The starting design was a 91-residue helical minibinder, modelled against an SCP2 domain-containing protein from Pentapetalae.

Target sequence: MAENSTTQLKSDAIFDQMKLHLSTDDSKELIKKIGLVYQINIVPKKIRFSEKVYVVDLKKGKTKEGSYEDGKPDATFLFTDADFVKIATEKMNP

Starting binder: MSRREAERAAELAAAGLKELLRKYGEPPTMPLGESPEVMRELDNAESPEAFVQSLIDRARRESNPKRILRLMAIIAAVNLILLMAFLFSNN

In silico complex, binder last:
Amino acid sequence: MAENSTTQLKSDAIFDQMKLHLSTDDSKELIKKIGLVYQINIVPKKIRFSEKVYVVDLKKGKTKEGSYEDGKPDATFLFTDADFVKIATEKMNP
Amino acid sequence: MSRREAERAAELAAAGLKELLRKYGEPPTMPLGESPEVMRELDNAESPEAFVQSLIDRARRESNPKRILRLMAIIAAVNLILLMAFLFSNN
């Protein structure tokens, strides 16, 4: 069980899978149709700690950790780690 | 909800958000904690789809364009998350 964890979120695995899927050719048409840059800030359960920031760039088809550097994202969202995982995993485990 | 329904929902939410961003020019920061009613609905929802439907119903009742923008942005975020969950569960 790894200890280097002020940035280790349950959402990390979901973003890793998102990154993998966005790198495929199958996602290319969907990326074009959405065509927005979303910044997603995930707050760990301990609120005093730094949020982790992910960018889901559906103009270029990329995901990265960190703030969006090429301008202003089209929308910025704040989720708790628990809420983000709840939304994603209820769909994966109906 | 099927994958095709999730794709359509994400596309429609993105299109609506683009139009509202064009009108207002400023993307919102949407902390879920700013809206206790929305957080309660998320906690109480039977599914993410039911949560999205409750936000759509609220947006239909809303007359304030800035609040409609906030609701549409949350809808778009949730639909994006749901679509991605569908895509990697099928790949």
């Amino acid at each position: 069980m790894a200890e280097n964890s002020t940035t280790q979120l349950k959402s990390d695995a979901i973003f890793d899978q998102m990154k993998l899927h966005l790198s495929t050719d199958d996602s290319k048409e969907l990326i074009k149709k959405i065509g927005l840059v979303y910044q997603i800030n995930i707050v760990p359960k301990k609120i005093r700690f730094s949020e982790k920031v992910y960018v889901v760039d559906l103009k270029k088809g990329k995901t990265k950790e960190g703030s969006y550097e090429d301008g202003k994202p089209d929308a910025t969202f704040l989720f708790t780690d628990a809420d983000f995982v709840k939304i994603a995993t209820e769909k994966m485990n109906p | 909800m099927s994958r095709r329904e999730a794709e359509r929902a994400a596309e429609l939410a993105a299109a609506g958000l683009k139009e509202l961003l064009r009108k207002y020019g400023e993307p919102p920061t949407m902390p879920l904690g700013e809206s206790p009613e929305v957080m309660r609905e998320l906690d109480n929802a039977e599914s993410p789809e039911a949560f999205v439907q409750s936000l759509i119903d609220r947006a239909r009742r809303e007359s304030n364009p800035k609040r409609i923008l906030r609701l549409m942005a949350i809808i778009a975020a949730v639909n994006l998350i749901l679509l991605m969950a569908f895509l990697f569960s099928n790949n």

The binder's helix 4 lay across a largely hydrophobic surface that included target M18, L22, Y38, F77, F79 and I87. Helix 1 ran beside target L30 to L36, and the following loop made backbone hydrogen bonds to a target strand at T76 and L78. Helices 2 and 3 met the target helix carrying D83 to K91.

All structures and effects on binding here were computed, and none has been checked by experiment. Every swap was in the binder, and each variant was built from and compared with the best design so far, called the reference.

## Variant 1: P28L and F86I

For the P28L and F86I variant, predicted affinity improved greatly. In the loop, L28 kept proline's backbone hydrogen bond to target T76 and added contact with A75. On helix 4, I86 reached target L30, where phenylalanine had lacked a steady partner. The whole pose also shifted, bringing binder M39 against target I87 and K91 and binder D43 into a salt bridge with that lysine. This comparison could not credit either swap alone, and both were carried forward.

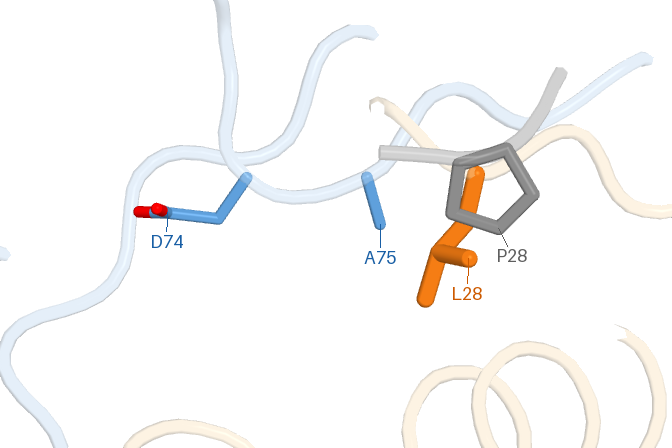
P28L near target D74 and A75, with the old side chain in gray, the new one in orange and target residues in blue. Here and below, any dashes link polar atoms that lie close in one sampled model; the text follows the consensus of the predictions, so the two can differ.

## Variant 2: I86F

I'd call I86F a predicted winner for binding the target. Isoleucine had touched target L30, while the restored phenylalanine touched both S27 and L30, so the larger ring probably covered this helix face better in the shifted pose. This became the reference, differing from the start only by P28L.

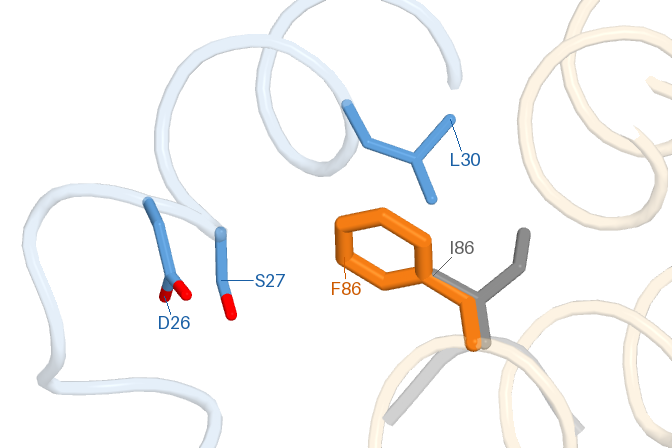
I86F beside target D26, S27 and L30.

## Variant 3: K18Y

K18Y left the binder's modelled hold on the target about as it was. On helix 1, lysine had hydrogen-bonded to the backbone of target K33 and I34. Tyrosine bonded to the backbone of I34 and G35 instead and stayed against target L36, apparently an even trade. The reference kept K18.

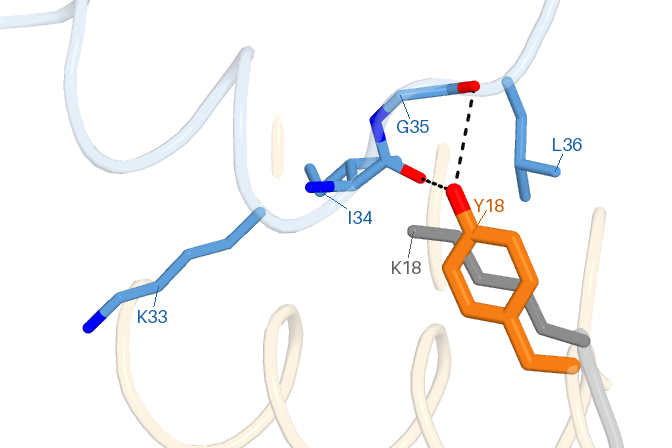
K18Y with target K33, I34, G35 and L36.

## Variant 4: P31L and L32V

Adding P31L and L32V was predicted to make binding no different. Loop position 31 only grazed target L78 with either side chain. V32 rested against that same residue but lacked leucine's backbone bond to it and its contact with target F79. Those losses carried no evident cost, and neither swap was kept.

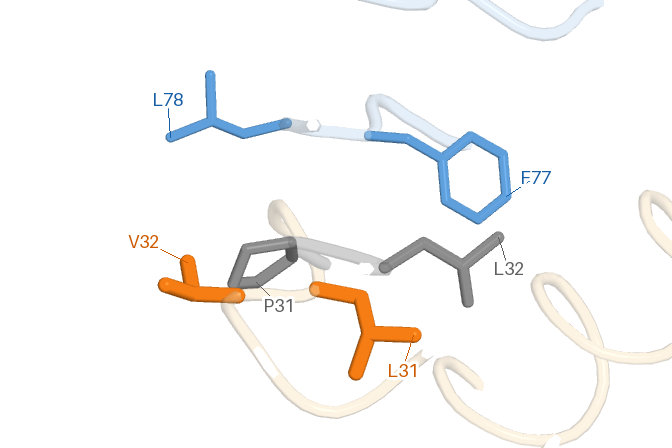
L32V and P31L near target F77 and L78, with the old binder laid onto the new pose.

## Variant 5: E26F and N79S

The complex bearing E26F and N79S was computed to be about as tight as the reference. F26 gave the loop a contact with target K72, where glutamate had made no steady one. On helix 4, serine preserved asparagine's hydrogen bond to target Y38, suggesting that either small polar group could serve. Binder E11 lost contact with target L30, and the reference stood.

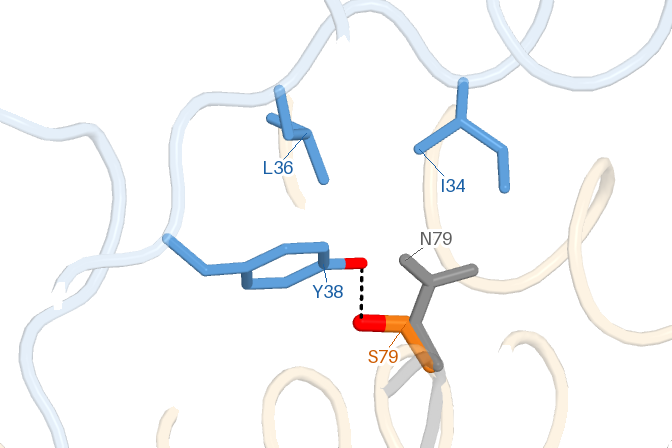
N79S among target I34, L36 and Y38.

## Variant 6: S35A

With S35A, predicted affinity improved. Serine on helix 2 had no consistent partner, whereas alanine settled against target F79. Removing a hydroxyl plausibly suited this greasy patch. Nearby, binder L32 gained contact with target T80 and binder P36 with target I87, so the benefit may have included closer seating of the neighbors. S35A joined the reference.

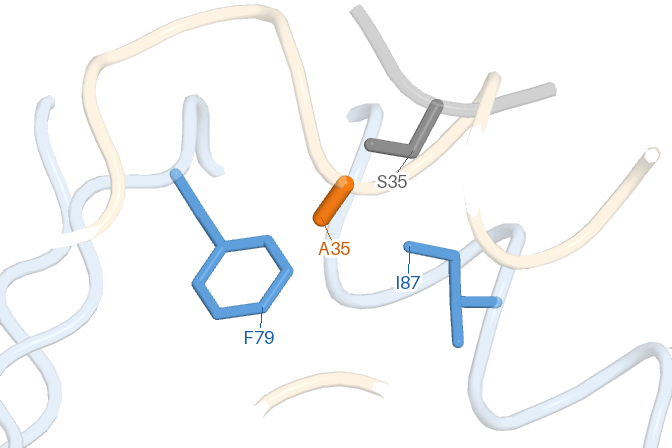
S35A next to target F79 and I87.

## Variant 7: L32A and L83F

I'd rate L32A with L83F neutral for predicted binding. On helix 4, leucine had touched only target L58, while F83 also reached L22, L30, I31 and I34. In the loop, A32 gave up target F79 and T80 but formed a backbone bond to L78. A gain may have offset a loss, or neither may have mattered much. The pair was dropped.

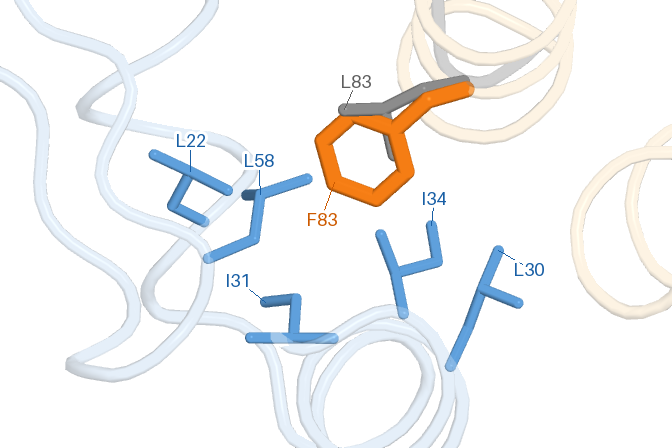
L83F among target L22, L30, I31, I34 and L58.

## Variant 8: E11Y and M39D

E11Y and M39D left the predicted grip essentially unchanged. Y11 stayed against target L30 and K33 but could not keep glutamate's salt bridge to that lysine. D39 retained methionine's contact with target I87 and formed a salt bridge with K91, though it also sat near the negative charge of target E90. The electrostatic changes may have cancelled, and neither swap was retained.

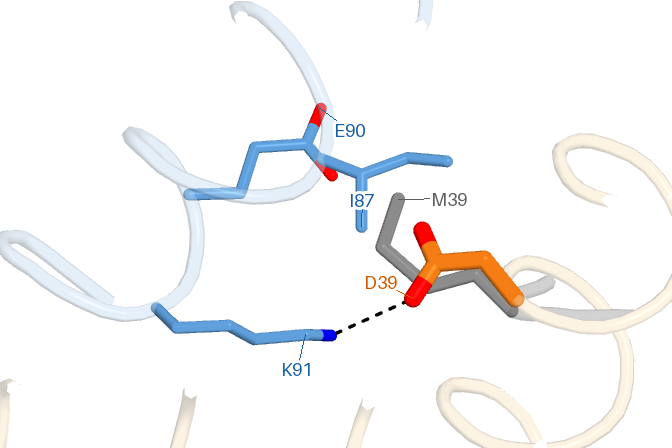
M39D facing target I87, E90 and K91.

## Variant 9: L28P and L32E

Introducing L28P and L32E was predicted to tighten binding. P28 kept the contact with target A75 and the backbone bond to T76, losing the one to D74. E32 touched only target T80, where leucine had also met L78 and F79. Meanwhile, binder L21 and P27 gained contact with target D74, and binder T29 with target T76. Perhaps a stiffer loop with a polar residue at 32 sat better along the strand, but the effects were not separated. Both swaps entered the reference.

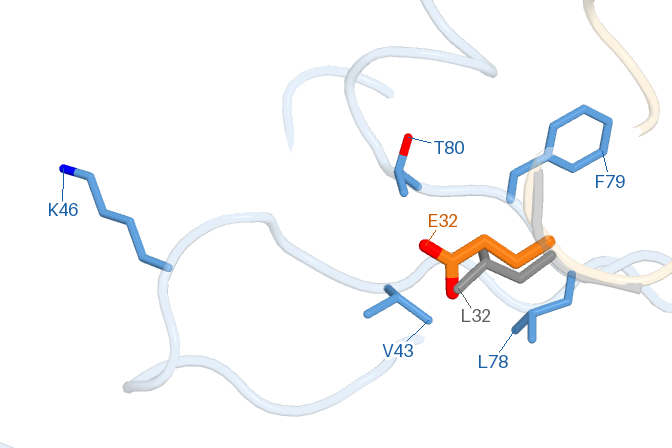
L32E with target V43, K46, L78, F79 and T80.

## Variant 10: K18V

The K18V complex was expected to be about as stable as the reference. Valine lost lysine's hydrogen bonds to the backbone of target K33 and I34 and merely brushed L36. Those bonds may have been worth little, as often happens where water competes for them. K18 stayed.

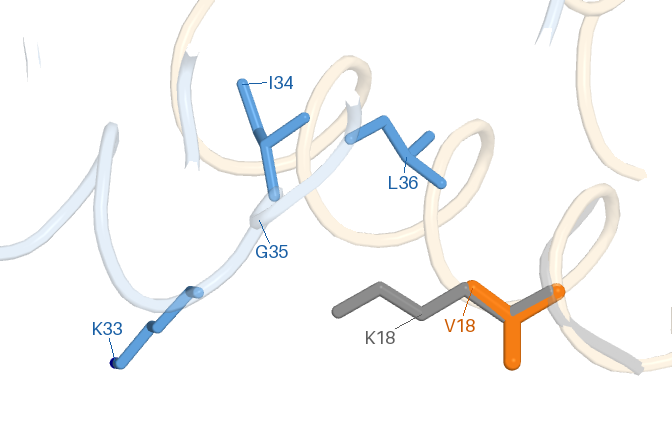
K18V beside target K33, I34, G35 and L36.

## Variant 11: L21I and M30F

For L21I with M30F, computed affinity held steady. I21 touched target D74 just as leucine had. F30 preserved the loop's backbone bonds to target T76 and L78 and its contact with F77, and also reached F79. The ring seemed to fit this aromatic patch, but the pair offered no net advantage and was set aside.

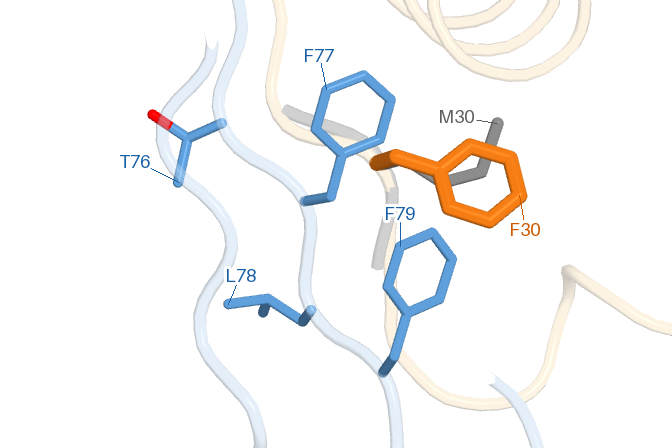
M30F along target T76, F77, L78 and F79.

## Variant 12: I81Y

I'd call I81Y neutral for modelled binding. On helix 4, isoleucine had leaned on target K91, and tyrosine added a hydrogen bond to it and contact with target I87. However, binder M39 lost its contact with that lysine, so one interaction may simply have replaced another. The reference kept I81.

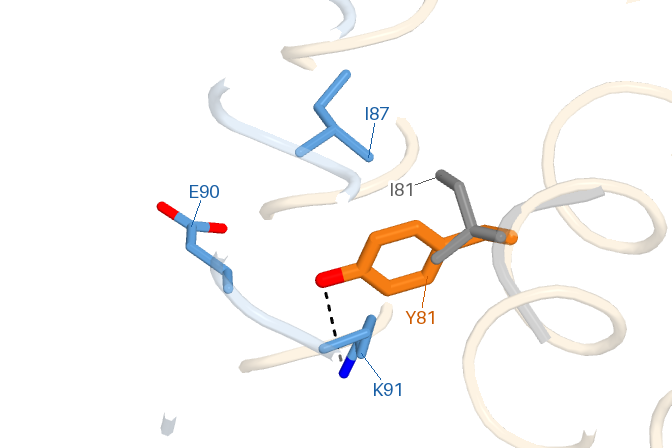
I81Y near target I87, E90 and K91.

## Variant 13: L21I and N79S

Together, L21I and N79S left the expected hold on the target where it had been. Position 21 still met target D74. Serine again kept the hydrogen bond to target Y38, though it gave up asparagine's packing against I34 and Y38. New contacts from binder helix 1 to target I34 and L36 possibly compensated. Neither swap was adopted.

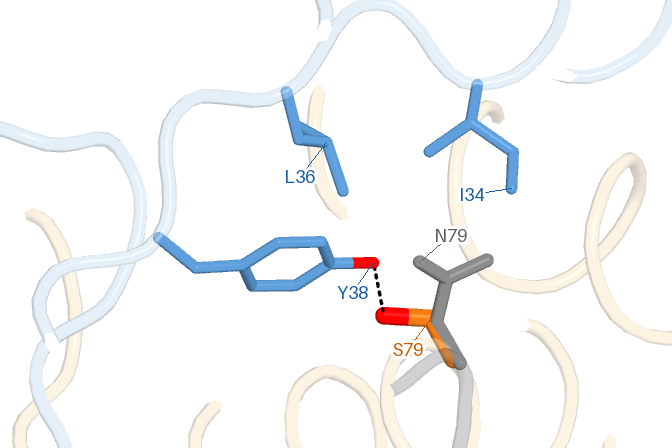
N79S facing target I34, L36 and Y38.

## Variant 14: K18M

Putting K18M into the binder made no appreciable difference to predicted binding. Methionine remained against target L36 but made none of lysine's bonds to the target backbone. Taken with tyrosine and valine, this pointed to a tolerant position. The reference was unchanged.

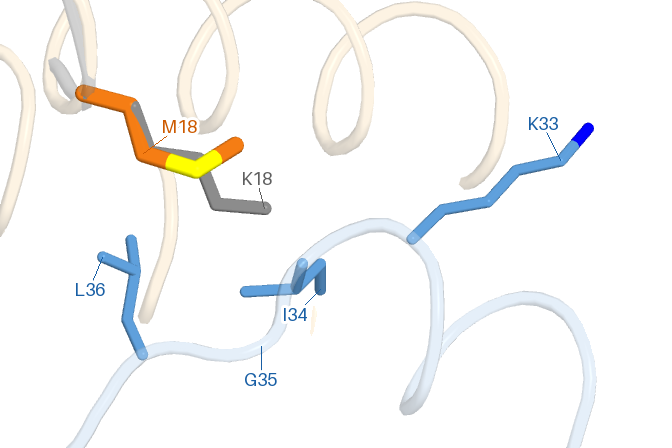
K18M alongside target K33, I34, G35 and L36.

## Variant 15: M30Y and N79H

The complex carrying M30Y and N79H was predicted to be far looser than the reference. Y30 kept contact with target F77 and the backbone bond to T76 but lost the bond to L78. H79 lost the hydrogen bond to target Y38 and only skimmed I34, L36 and Y38. Binder helix 1 also shed contacts with target L30 and D74.

Since phenylalanine at 30 and serine at 79 had been tolerated, I would suspect tyrosine's hydroxyl in a nonpolar patch, histidine's bulk in a small polar site, or both. Neither was tested alone, and the pair was discarded.

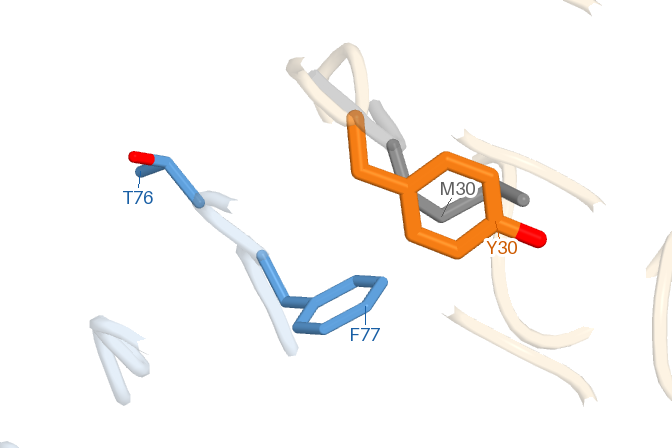
M30Y beside target T76 and F77.

## Variant 16: A35L

For the A35L variant, modelled affinity stayed level. Leucine kept alanine's contact with target F79 and extended to I87, which binder P36 stopped touching. A methyl group apparently supplied what this spot needed, and A35 remained.

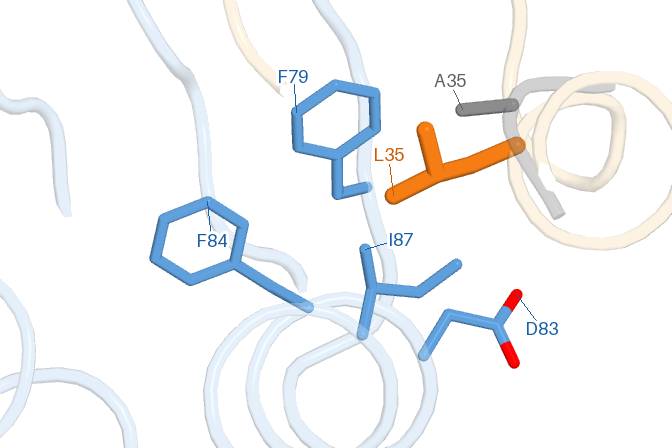
A35L among target F79, D83, F84 and I87.

## Variant 17: M39A

I'd judge M39A neutral for predicted binding. Methionine on helix 2 had spanned target I87, E90 and K91, while alanine touched only I87. Binder I81 also picked up contact with target I87. The long side chain seemed dispensable, but the swap was not kept.

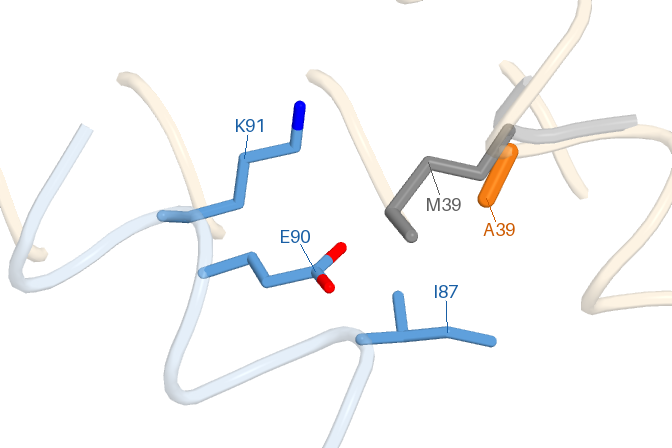
M39A opposite target I87, E90 and K91.

## The best design and what the target favored

Variant 9 was the best design, with far better predicted binding than the start.

Final binder: MSRREAERAAELAAAGLKELLRKYGEPPTMPEGEAPEVMRELDNAESPEAFVQSLIDRARRESNPKRILRLMAIIAAVNLILLMAFLFSNN

Only L32E and S35A distinguished it from the starting sequence. Both swaps from the large first gain had been reversed, so the contacts did not fully explain the size of the overall improvement.

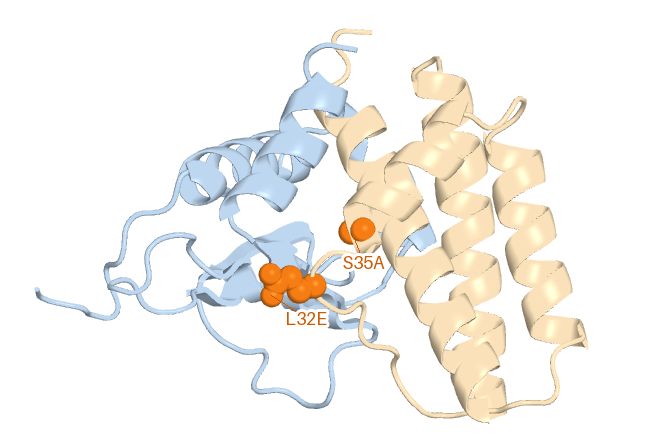
The final complex, with the target in pale blue, the binder in pale orange and the side chains changed by L32E and S35A as orange spheres.

The predictions favored a hydrophobic helix 4 at the center of the interface. Binder L80 lay against target Y38, I40, F77 and F79, binder M84 against target M18, F84 and A88, and binder L87 and F88 around target H21, although these binder positions were never varied. Phenylalanine did better than isoleucine at binder 86. At binder 79, asparagine or serine maintained the hydrogen bond to target Y38.

Alongside that helix, the models favored a binder loop paired with the backbone of target T76 and L78, with methionine or phenylalanine at binder 30 over target F77. Binder 35 suited a nonpolar side chain facing target F79, and alanine was enough. Binder E32 was supported only in combination with P28.

The combination to avoid was M30Y with N79H, which lost hydrogen bonds to both target L78 and Y38. Binder positions 18 and 39 accepted varied chemistry, and variants with more bulk at 35, 81 or 83 made new contacts without improving predicted binding.